Researcher: The site on this bacterial DUF427 domain-containing protein is mostly loops, where oily side chains that favor burial lie among polar groups that need partners. A binder has to satisfy both.

The target sequence is: MTVAPRLQPREATAPQLVNVLHSPKRVRVKFGGRTIADSRNVLVLRSNHFLPIYFFPPSAVDPSVLKPSLHREPHPVGGETAYWDIDSGDRRSANAAWSFVSPPDENLAPLAGRIAFTWKAVDQWFEEEEEVFVHARDPYARIDVLQSSSHLQIWFDGEPIADSHRPVLLFETHLPTRFYLPAEDIRLERLTASVTTTRCPYKGIASYWSGLLSDGSVRPDIAWSYRDPIEEMPKIKGLIAFYPQAVERIHLDGEPVA

The starting minibinder, 91 residues long, is: MTRAERRAFARKALAEVDRFLDSGDFDLEELRREGERIREEAGDLSEEEREALFEVLLEVAEEALRPPDSLYTLRLKGQAAIYIAYPGAYR

Predicted complex (target, then binder):
């Protein structure tokens, strides 16, 4: 008799894994034209299930901007959570700062009393002198960008759309391999520029292309490119990558990858 | 909400999140607003129902993982689960 696999109880498996790490970087937060937090002693809460969060020592936060809030919403990881508005005089951001009062797990104890900020509730974030967008960088994230001579083939809507022997392969922690191609190796007539842009804290601003289907319809945003990537990622500048789920198939040296 | 209803809600919710993530046209604030919209479909929940919903959202997100899904995709689904079950967090 064969029994289908089923989800184990959380305490019987490795459930959410959270880590609290010390970051050696100087992290600053700006709001209303002011630096409201500045420390080289931040902790990072990281998890397989959540984006990383910076936690500041309270001594590193400008107390003149913190206004207590009556908002109470427990955090699913840190439990009871206290909130503050941030008020720069000209502007006020409701519930923008918060702190775990008494985190339930011992491994979270270092976070108690430290202050975190909701990313979009403040104006800017800096790691050293460089602005960080979207979310805190995960200190365990690694990106290798490597020139390859492998044969990459991509099919879209029943036909080849790309064929290259010079893809640039990008290996990022916990992400599938990305295959970046020079435009010359792509059937660009099958693509149309999109107004969509997104931002990655590790790569910069991505521009998008949509795919033209044979029935005359358009599949939105099937490919992206970093036209002006951050200085750490020069090898992907101007190259185009495709979403595997938006194309028919991708082969690397004749083997399906996706 | 019964347990079966909670799982059905979670599957529908994460399918909506998957379509949102697959569009390639969002930022985290947009994901937060999508999570709030999805939460409204659940109606009022007690604290215990909210905790149960969050746990089921994470269970369903993990069940749906398959190659080539990534840990970053799981993190975004987990972030969405916070926005759905705890819409006041990060507000």
């Amino acid at each position: 008799m064969t029994v289908a696999p089923r989800l184990q109880p959380r305490e019987a498996t490795a459930p959410q894994l959270v880590n609290v790490l010390h970051s050696p970087k100087r992290v600053r937060v700006k709001f209303g034209g002011r630096t409201i937090a500045d420390s080289r002693n931040v902790l990072v809460l990281r998890s397989n299930h959540f984006l990383p969060i910076y936690f500041f020592p309270p001594s590193a936060v400008d107390p003149s901007v913190l206004k207590p809030s009556l908002h109470r919403e427990p955090h699913p990881v840190g439990g009871e959570t206290a909130y503050w508005d941030i008020d720069s005089g000209d502007r006020r951001s409701a519930n923008a700062a918060w702190s775990f009062v008494s985190p339930p797990d011992e491994n979270l104890a270092p976070l108690a009393g430290r202050i975190a900020f909701t990313w979009k509730a403040v104006d800017q974030w800096f790691e050293e002198e460089e602005e960080v967008f979207v979310h805190a960088r995960d200190p365990y994230a690694r990106i290798d960008v490597l020139q390859s001579s492998s044969h990459l083939q991509i099919w879209f809507d029943g036909e080849p759309i790309a064929d290259s022997h010079r893809p640039v392969l990008l290996f990022e922690t916990h992400l599938p391999t990305r295959f970046y191609l020079p435009a010359e190796d792509i059937r660009l007539e099958r693509l149309t520029a999109s107004v969509t842009t997104t931002r990655c804290p590790y790569k910069g601003i991505a521009s998008y292309w949509s795919g033209l289907l044979s029935d005359g319809s358009v599949r939105p945003d099937i490919a992206w490119s970093y036209r002006d990537p951050i200085e750490e990622m020069p090898k992907i500048k101007g190259l185009i990558a495709f979403y595997p789920q938006a194309v028919e198939r991708i082969h690397l040296d004749g083997e399906p990858v996706a | 909400m019964t347990r079966a209803e909670r799982r059905a809600f979670a599957r529908k919710a994460l399918a909506e999140v998957d379509r949102f993530l697959d569009s390639g046209d969002f930022d985290l604030e947009e994901l937060r607003r999508e999570g709030e919209r999805i939460r409204e479909e659940a109606g009022d929940l007690s604290e215990e129902e909210r905790e149960a919903l969050f746990e089921v959202l994470l269970e369903v997100a993990e069940e749906a993982l398959r190659p080539p899904d990534s840990l970053y995709t799981l993190r975004l689904k987990g972030q969405a689960a916070i926005y759905i079950a705890y819409p006041g967090a990060y507000r």

Modeller: Every structure and outcome here is a computed prediction, with nothing measured. Each candidate is compared with the template, meaning the best design so far.

Researcher: What do the binder swaps P68→Y, R75→H and Y86→E do?

Modeller: The candidate ranks far worse, with no reliable pose. In the template, helix 4's R75 hydrogen-bonds to the target's S47 backbone and pairs with its D138, while binder Y86 rests on target P74 and P76. Histidine's shorter reach or glutamate's charge against those prolines could be responsible.

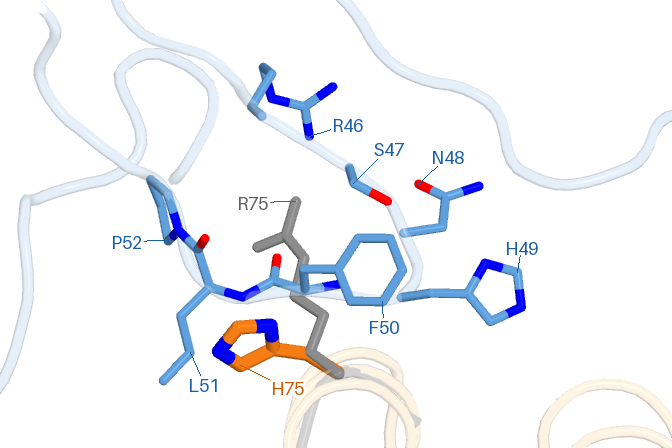
R75→H is overlaid on the template pose near target S47, H49 and F50, with the old side chain gray, the new orange and target residues blue. The close-ups each come from a single predicted structure, whose polar contacts are dashed; the description keeps to bonds found in a majority of the models.

Researcher: And F26→Y, L71→I and Y90→I?

Modeller: This is expected to be a much weaker binder, and its placement is uncertain. The template's loop residue Y90 hydrogen-bonds to target H75 and lies against W98. Isoleucine lacks both ring and hydroxyl, though the other swaps may contribute.

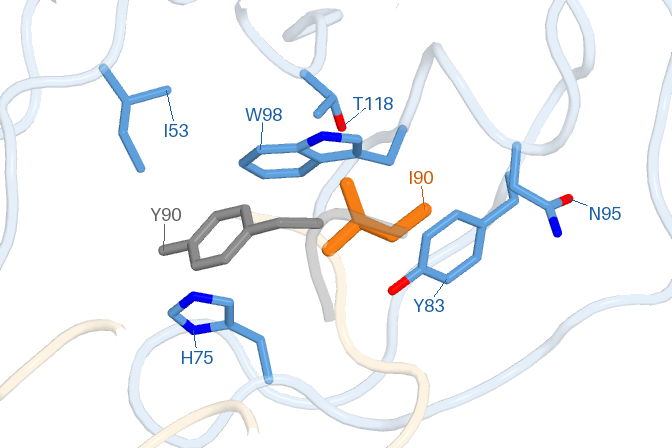
Y90→I is shown among target I53, H75 and W98.

Researcher: How about D25→Y, R50→S and Y72→L?

Modeller: It is far inferior by the score, without a convincing pose. Serine cannot reproduce R50's salt bridge from helix 3 to target E73, and leucine may cover target L51 and L175 less well than Y72 does.

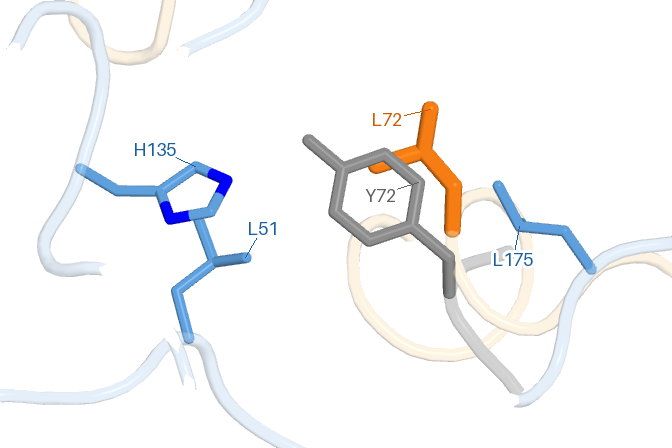
Y72→L is overlaid on the template pose beside target L51, H135 and L175.

Researcher: What about E62→D, L71→H and R75→Q?

Modeller: The modelled interaction gets much stronger, and this becomes the template. Binder D62 keeps the hydrogen bond to target H49. As the pose shifts, binder position 71 trades target N48 and H174 for A141, Y202 and a hydrogen bond to E172, which a leucine side chain cannot make. Binder Q75 still bonds to target S47, and reaches D138 by a hydrogen bond instead of a salt bridge. Being neutral, it may relieve repulsion from target R46. The bridge to target E73 is lost, and no swap can be credited alone.

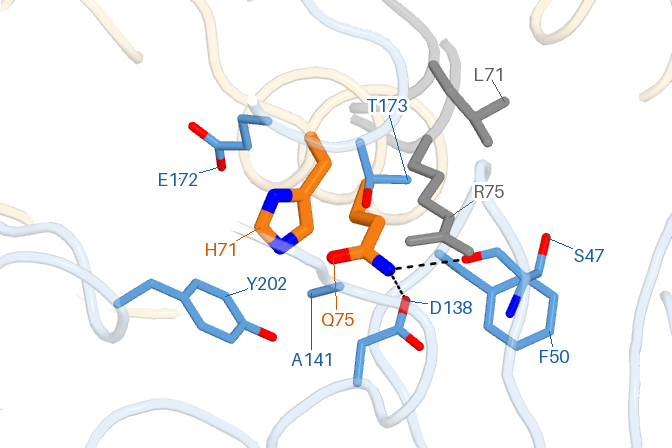
R75→Q and L71→H appear with target S47, D138, E172 and Y202.

Researcher: What comes of R66→I, L76→F and Q79→M?

Modeller: The candidate ranks worse. In helix 4, L76 sits against target L51 and Q79 hydrogen-bonds to that residue's backbone. Phenylalanine only grazes it, while methionine touches target F50 and L51 but loses the bond. Extra hydrophobic bulk seems a poor substitute for that fit.

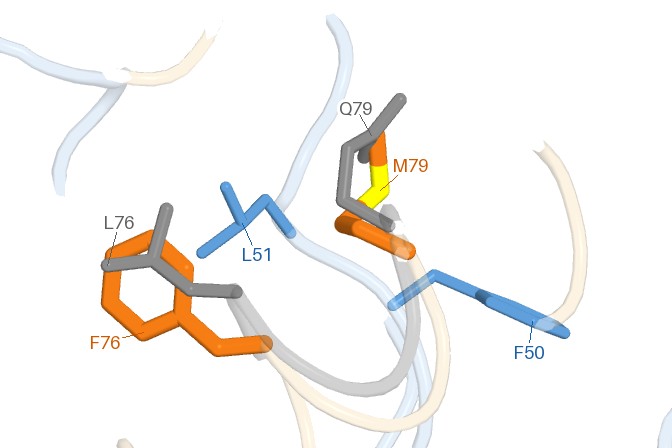
Q79→M and L76→F are shown beside target F50 and L51.

Researcher: And L65→Q, I82→M and A89→L?

Modeller: A much weaker binder is expected. Binder M82 adds target H75 to its contacts with F50 and P76, L89 meets target E73 and H75, and Q65 finds no steady partner. But the pose shifts, and binder Y90 loses target I53 and T118. The longer side chains may displace it.

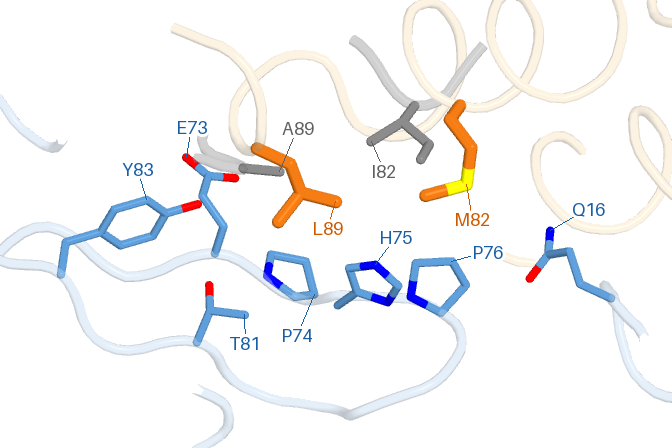
I82→M and A89→L appear near target E73, H75 and P76.

Researcher: How do P68→D, Q75→F and I82→V fare?

Modeller: They rank far worse, leaving no dependable pose. Phenylalanine cannot make Q75's hydrogen bonds, aspartate puts charge where P68 meets target W224, and valine offers less surface to target F50 and P76. Any of these could matter.

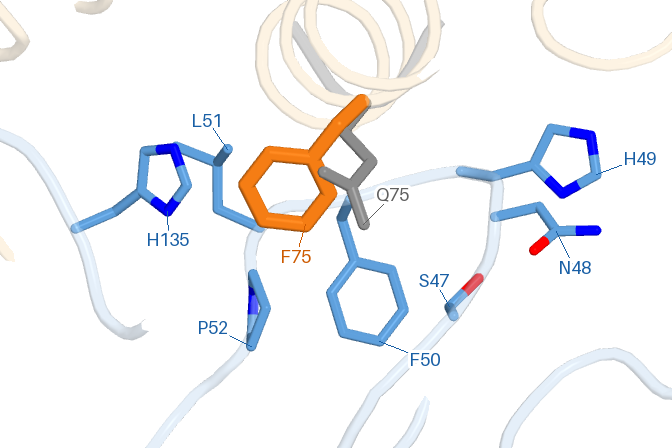
Q75→F is overlaid on the template pose near target S47, N48 and F50.

Researcher: What about the loop swaps L65→Y, R66→V and S70→Y?

Modeller: The ranking is essentially unchanged, so the template stays. Binder Y65 gains a hydrogen bond to target H174's backbone, V66 loses marginal contacts, and Y70, like serine, only brushes the target. The shifted pose also restores the bridge to target E73. The contacts don't explain why these gains bring no benefit.

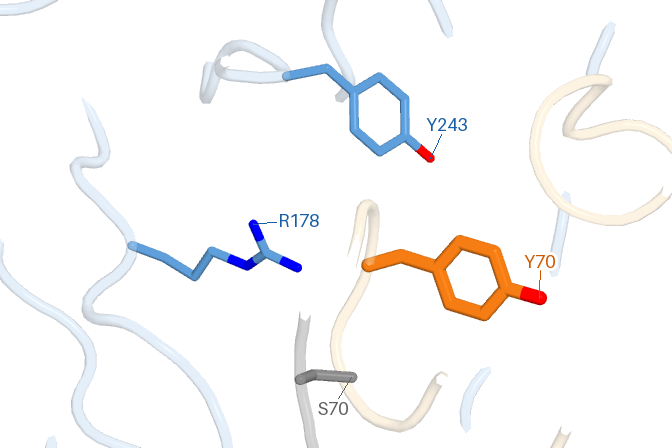
S70→Y is shown near target R178 and Y243, with the old binder overlaid on the new pose.

Researcher: And D25→Q, P67→R and S70→G?

Modeller: The modelled interaction gets much weaker, and no trustworthy pose emerges. Of these template residues, only P67 has a firm contact, with target Y243. Removing proline while adding glycine may also make the loop too flexible.

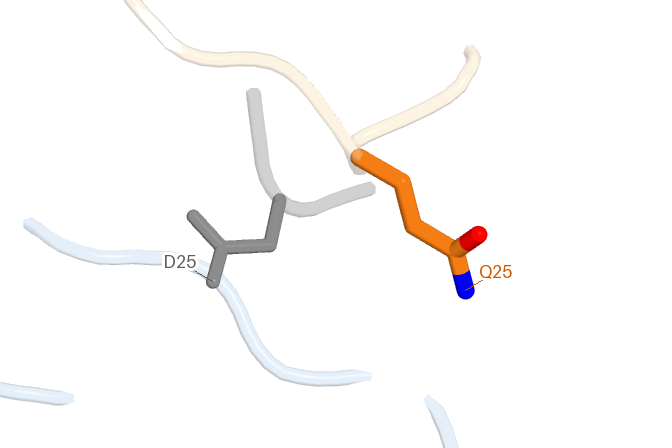
D25→Q is overlaid on the template pose, with no target residue close enough to draw.

Researcher: What happens with E48→S, L65→P and I82→Y?

Modeller: By the score it is far inferior, and it cannot be placed reliably. Binder E48 and L65 have no steady target partners, whereas I82 fits against target F50 and P76. Tyrosine may crowd that spot, or proline may distort the binder's loop.

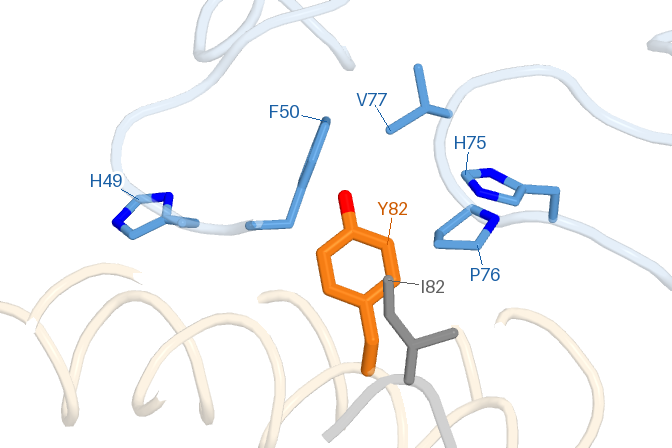
I82→Y appears among target F50, H75 and P76.

Researcher: How about F54→Y, L65→I and L74→I?

Modeller: This is expected to be a stronger binder, and it becomes the template. In helix 3, Y54 keeps phenylalanine's contact with target P76 and adds a hydrogen bond to Q16, plausibly a benefit of its hydroxyl. Binder position 74 moves from target N48 and H49 to L175, while I65 has no steady partner. The shifted pose regains the bridge to target E73 and links the backbones of binder Q79 and target H49, so the gain may have several sources.

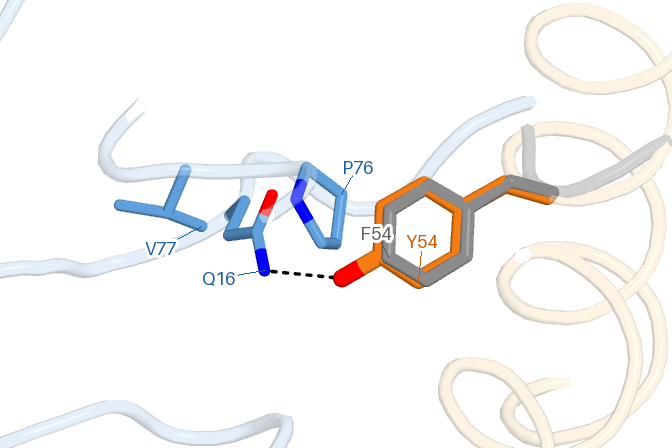
F54→Y is shown with target Q16, P76 and V77, with the old binder overlaid on the new pose.

Researcher: What do R50→K, Y54→R and P67→L give?

Modeller: A candidate that ranks far worse and lacks a credible pose. Lysine keeps the charge facing target E73, but arginine removes the aromatic ring against target P76. Leucine gives up the rigid proline that nestles against target W224 and Y243. Either ring could be important.

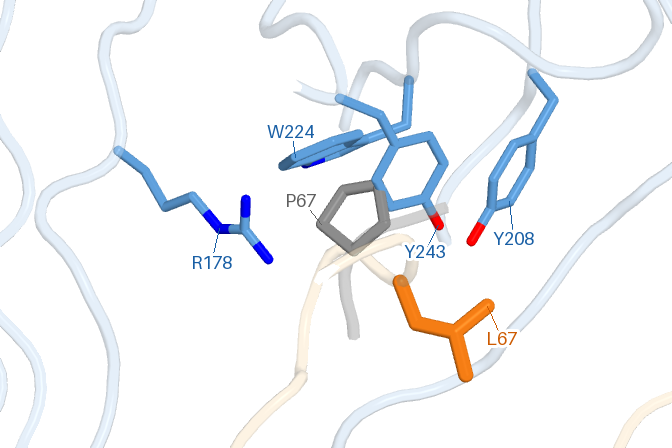
P67→L appears near target Y208, W224 and Y243.

Researcher: And L58→I, E63→A and A89→P?

Modeller: The modelled interaction gets far weaker. Binder I58 still touches target H49, and the two loop swaps lose only glancing contacts. However, the pose shifts, breaking salt bridges to target K120 and E73 and the hydrogen bond to Q16. The cost looks indirect, perhaps through altered backbone shape.

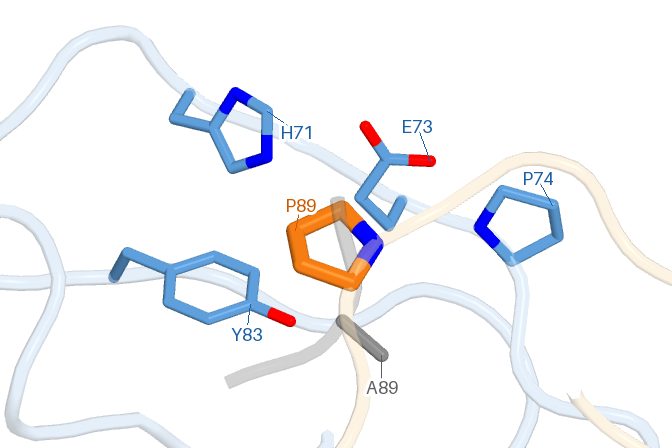
A89→P is shown beside target E73, P74 and Y83.

Researcher: What about Q75→F, I82→V and Y90→W?

Modeller: It is expected to be a much weaker binder, with its pose unresolved. The first two swaps again accompany a large drop, but remain unseparated. Tryptophan also lacks Y90's hydroxyl for target H75 and may fit poorly beside target I53 and W98.

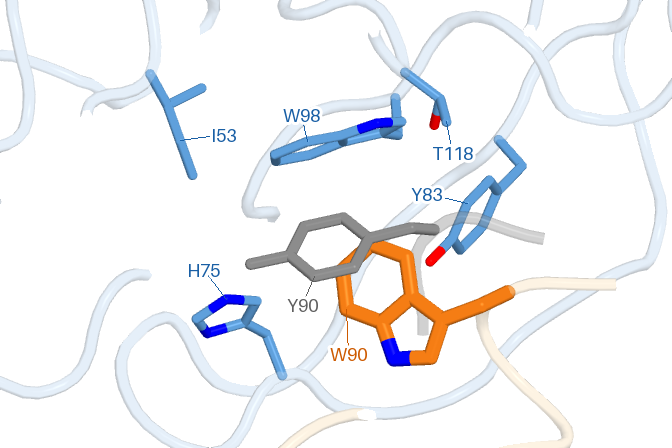
Y90→W is overlaid on the template pose among target I53, H75 and W98.

Researcher: How do A64→G, P67→H and Q75→E fare?

Modeller: They rank far worse, and no pose is reliable. The template's A64 and P67 both lean on target Y243, and replacing them may loosen that loop. Glutamate matches glutamine's size but cannot donate a hydrogen bond to the target's S47 backbone.

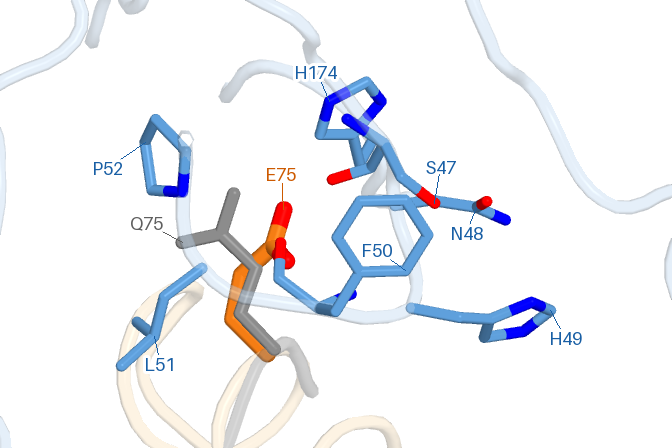
Q75→E is overlaid on the template pose near target S47, N48 and F50.

Researcher: And I65→V, R66→T and H71→T?

Modeller: That candidate is inferior by the score. Binder T71 bonds to target T173's backbone and touches L175, but gives up histidine's contacts with target A141, E172 and Y202. Binder T66 loses target T196, V65 has no steady partner, and the bridge to target E73 disappears. Threonine may be too short to replace the ring.

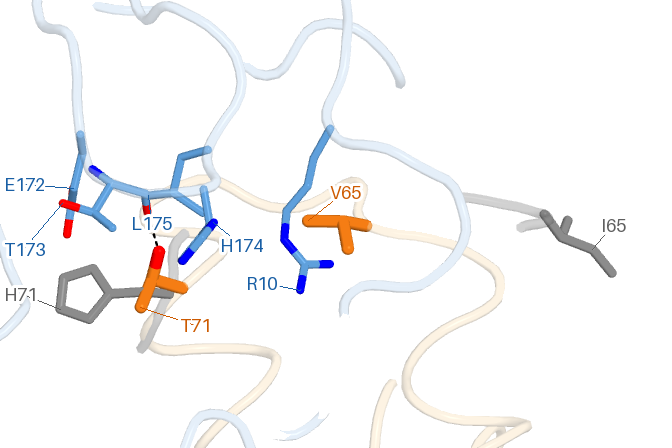
H71→T and I65→V appear with target E172, T173 and L175, with the old binder overlaid on the new pose.

Researcher: Which design is best overall?

Modeller: The one carrying E62→D, L71→H and R75→Q, then F54→Y, L65→I and L74→I. It ranks far better than the start and has a confidently predicted interface.

Its sequence is: MTRAERRAFARKALAEVDRFLDSGDFDLEELRREGERIREEAGDLSEEEREALYEVLLEVADEAIRPPDSHYTIQLKGQAAIYIAYPGAYR

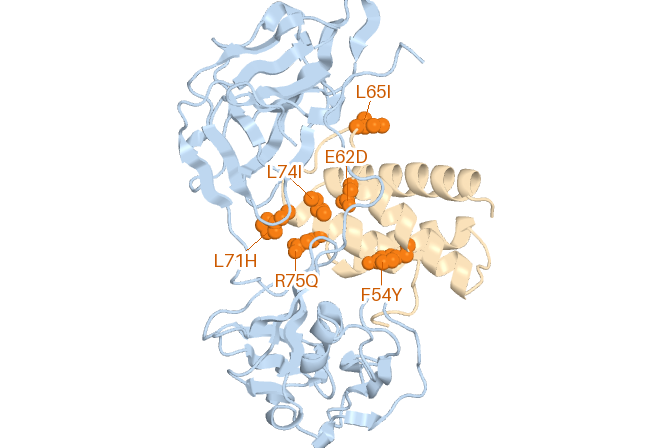
The final complex shows the target in pale blue and the binder in pale orange, with side chains changed from the start as orange spheres.

Researcher: So what does this target want from a binder?

Modeller: The predictions favor compact polar side chains along helix 4: histidine at 71 for target E172, and glutamines at 75 and 79 for the target backbone at S47 and L51. Around them they favor fitted hydrophobic surface, with binder Y72 and L76 on target L51, I74 on target L175, and I82 against target F50 and P76.

On helix 3, they favor arginine at 50 for target E73, tyrosine at 54 for target Q16 and P76, and aspartate at 62 for target H49. In the loops, proline at 67 suits target W224 and Y243, and tyrosine at 90 suits target H75 and W98.

Because the swaps come in groups, each preference is an inference. With that caution, the predictions argue against aromatic or acidic residues at binder position 75, resizing I82, enlarging A89, and replacing P67 or Y90.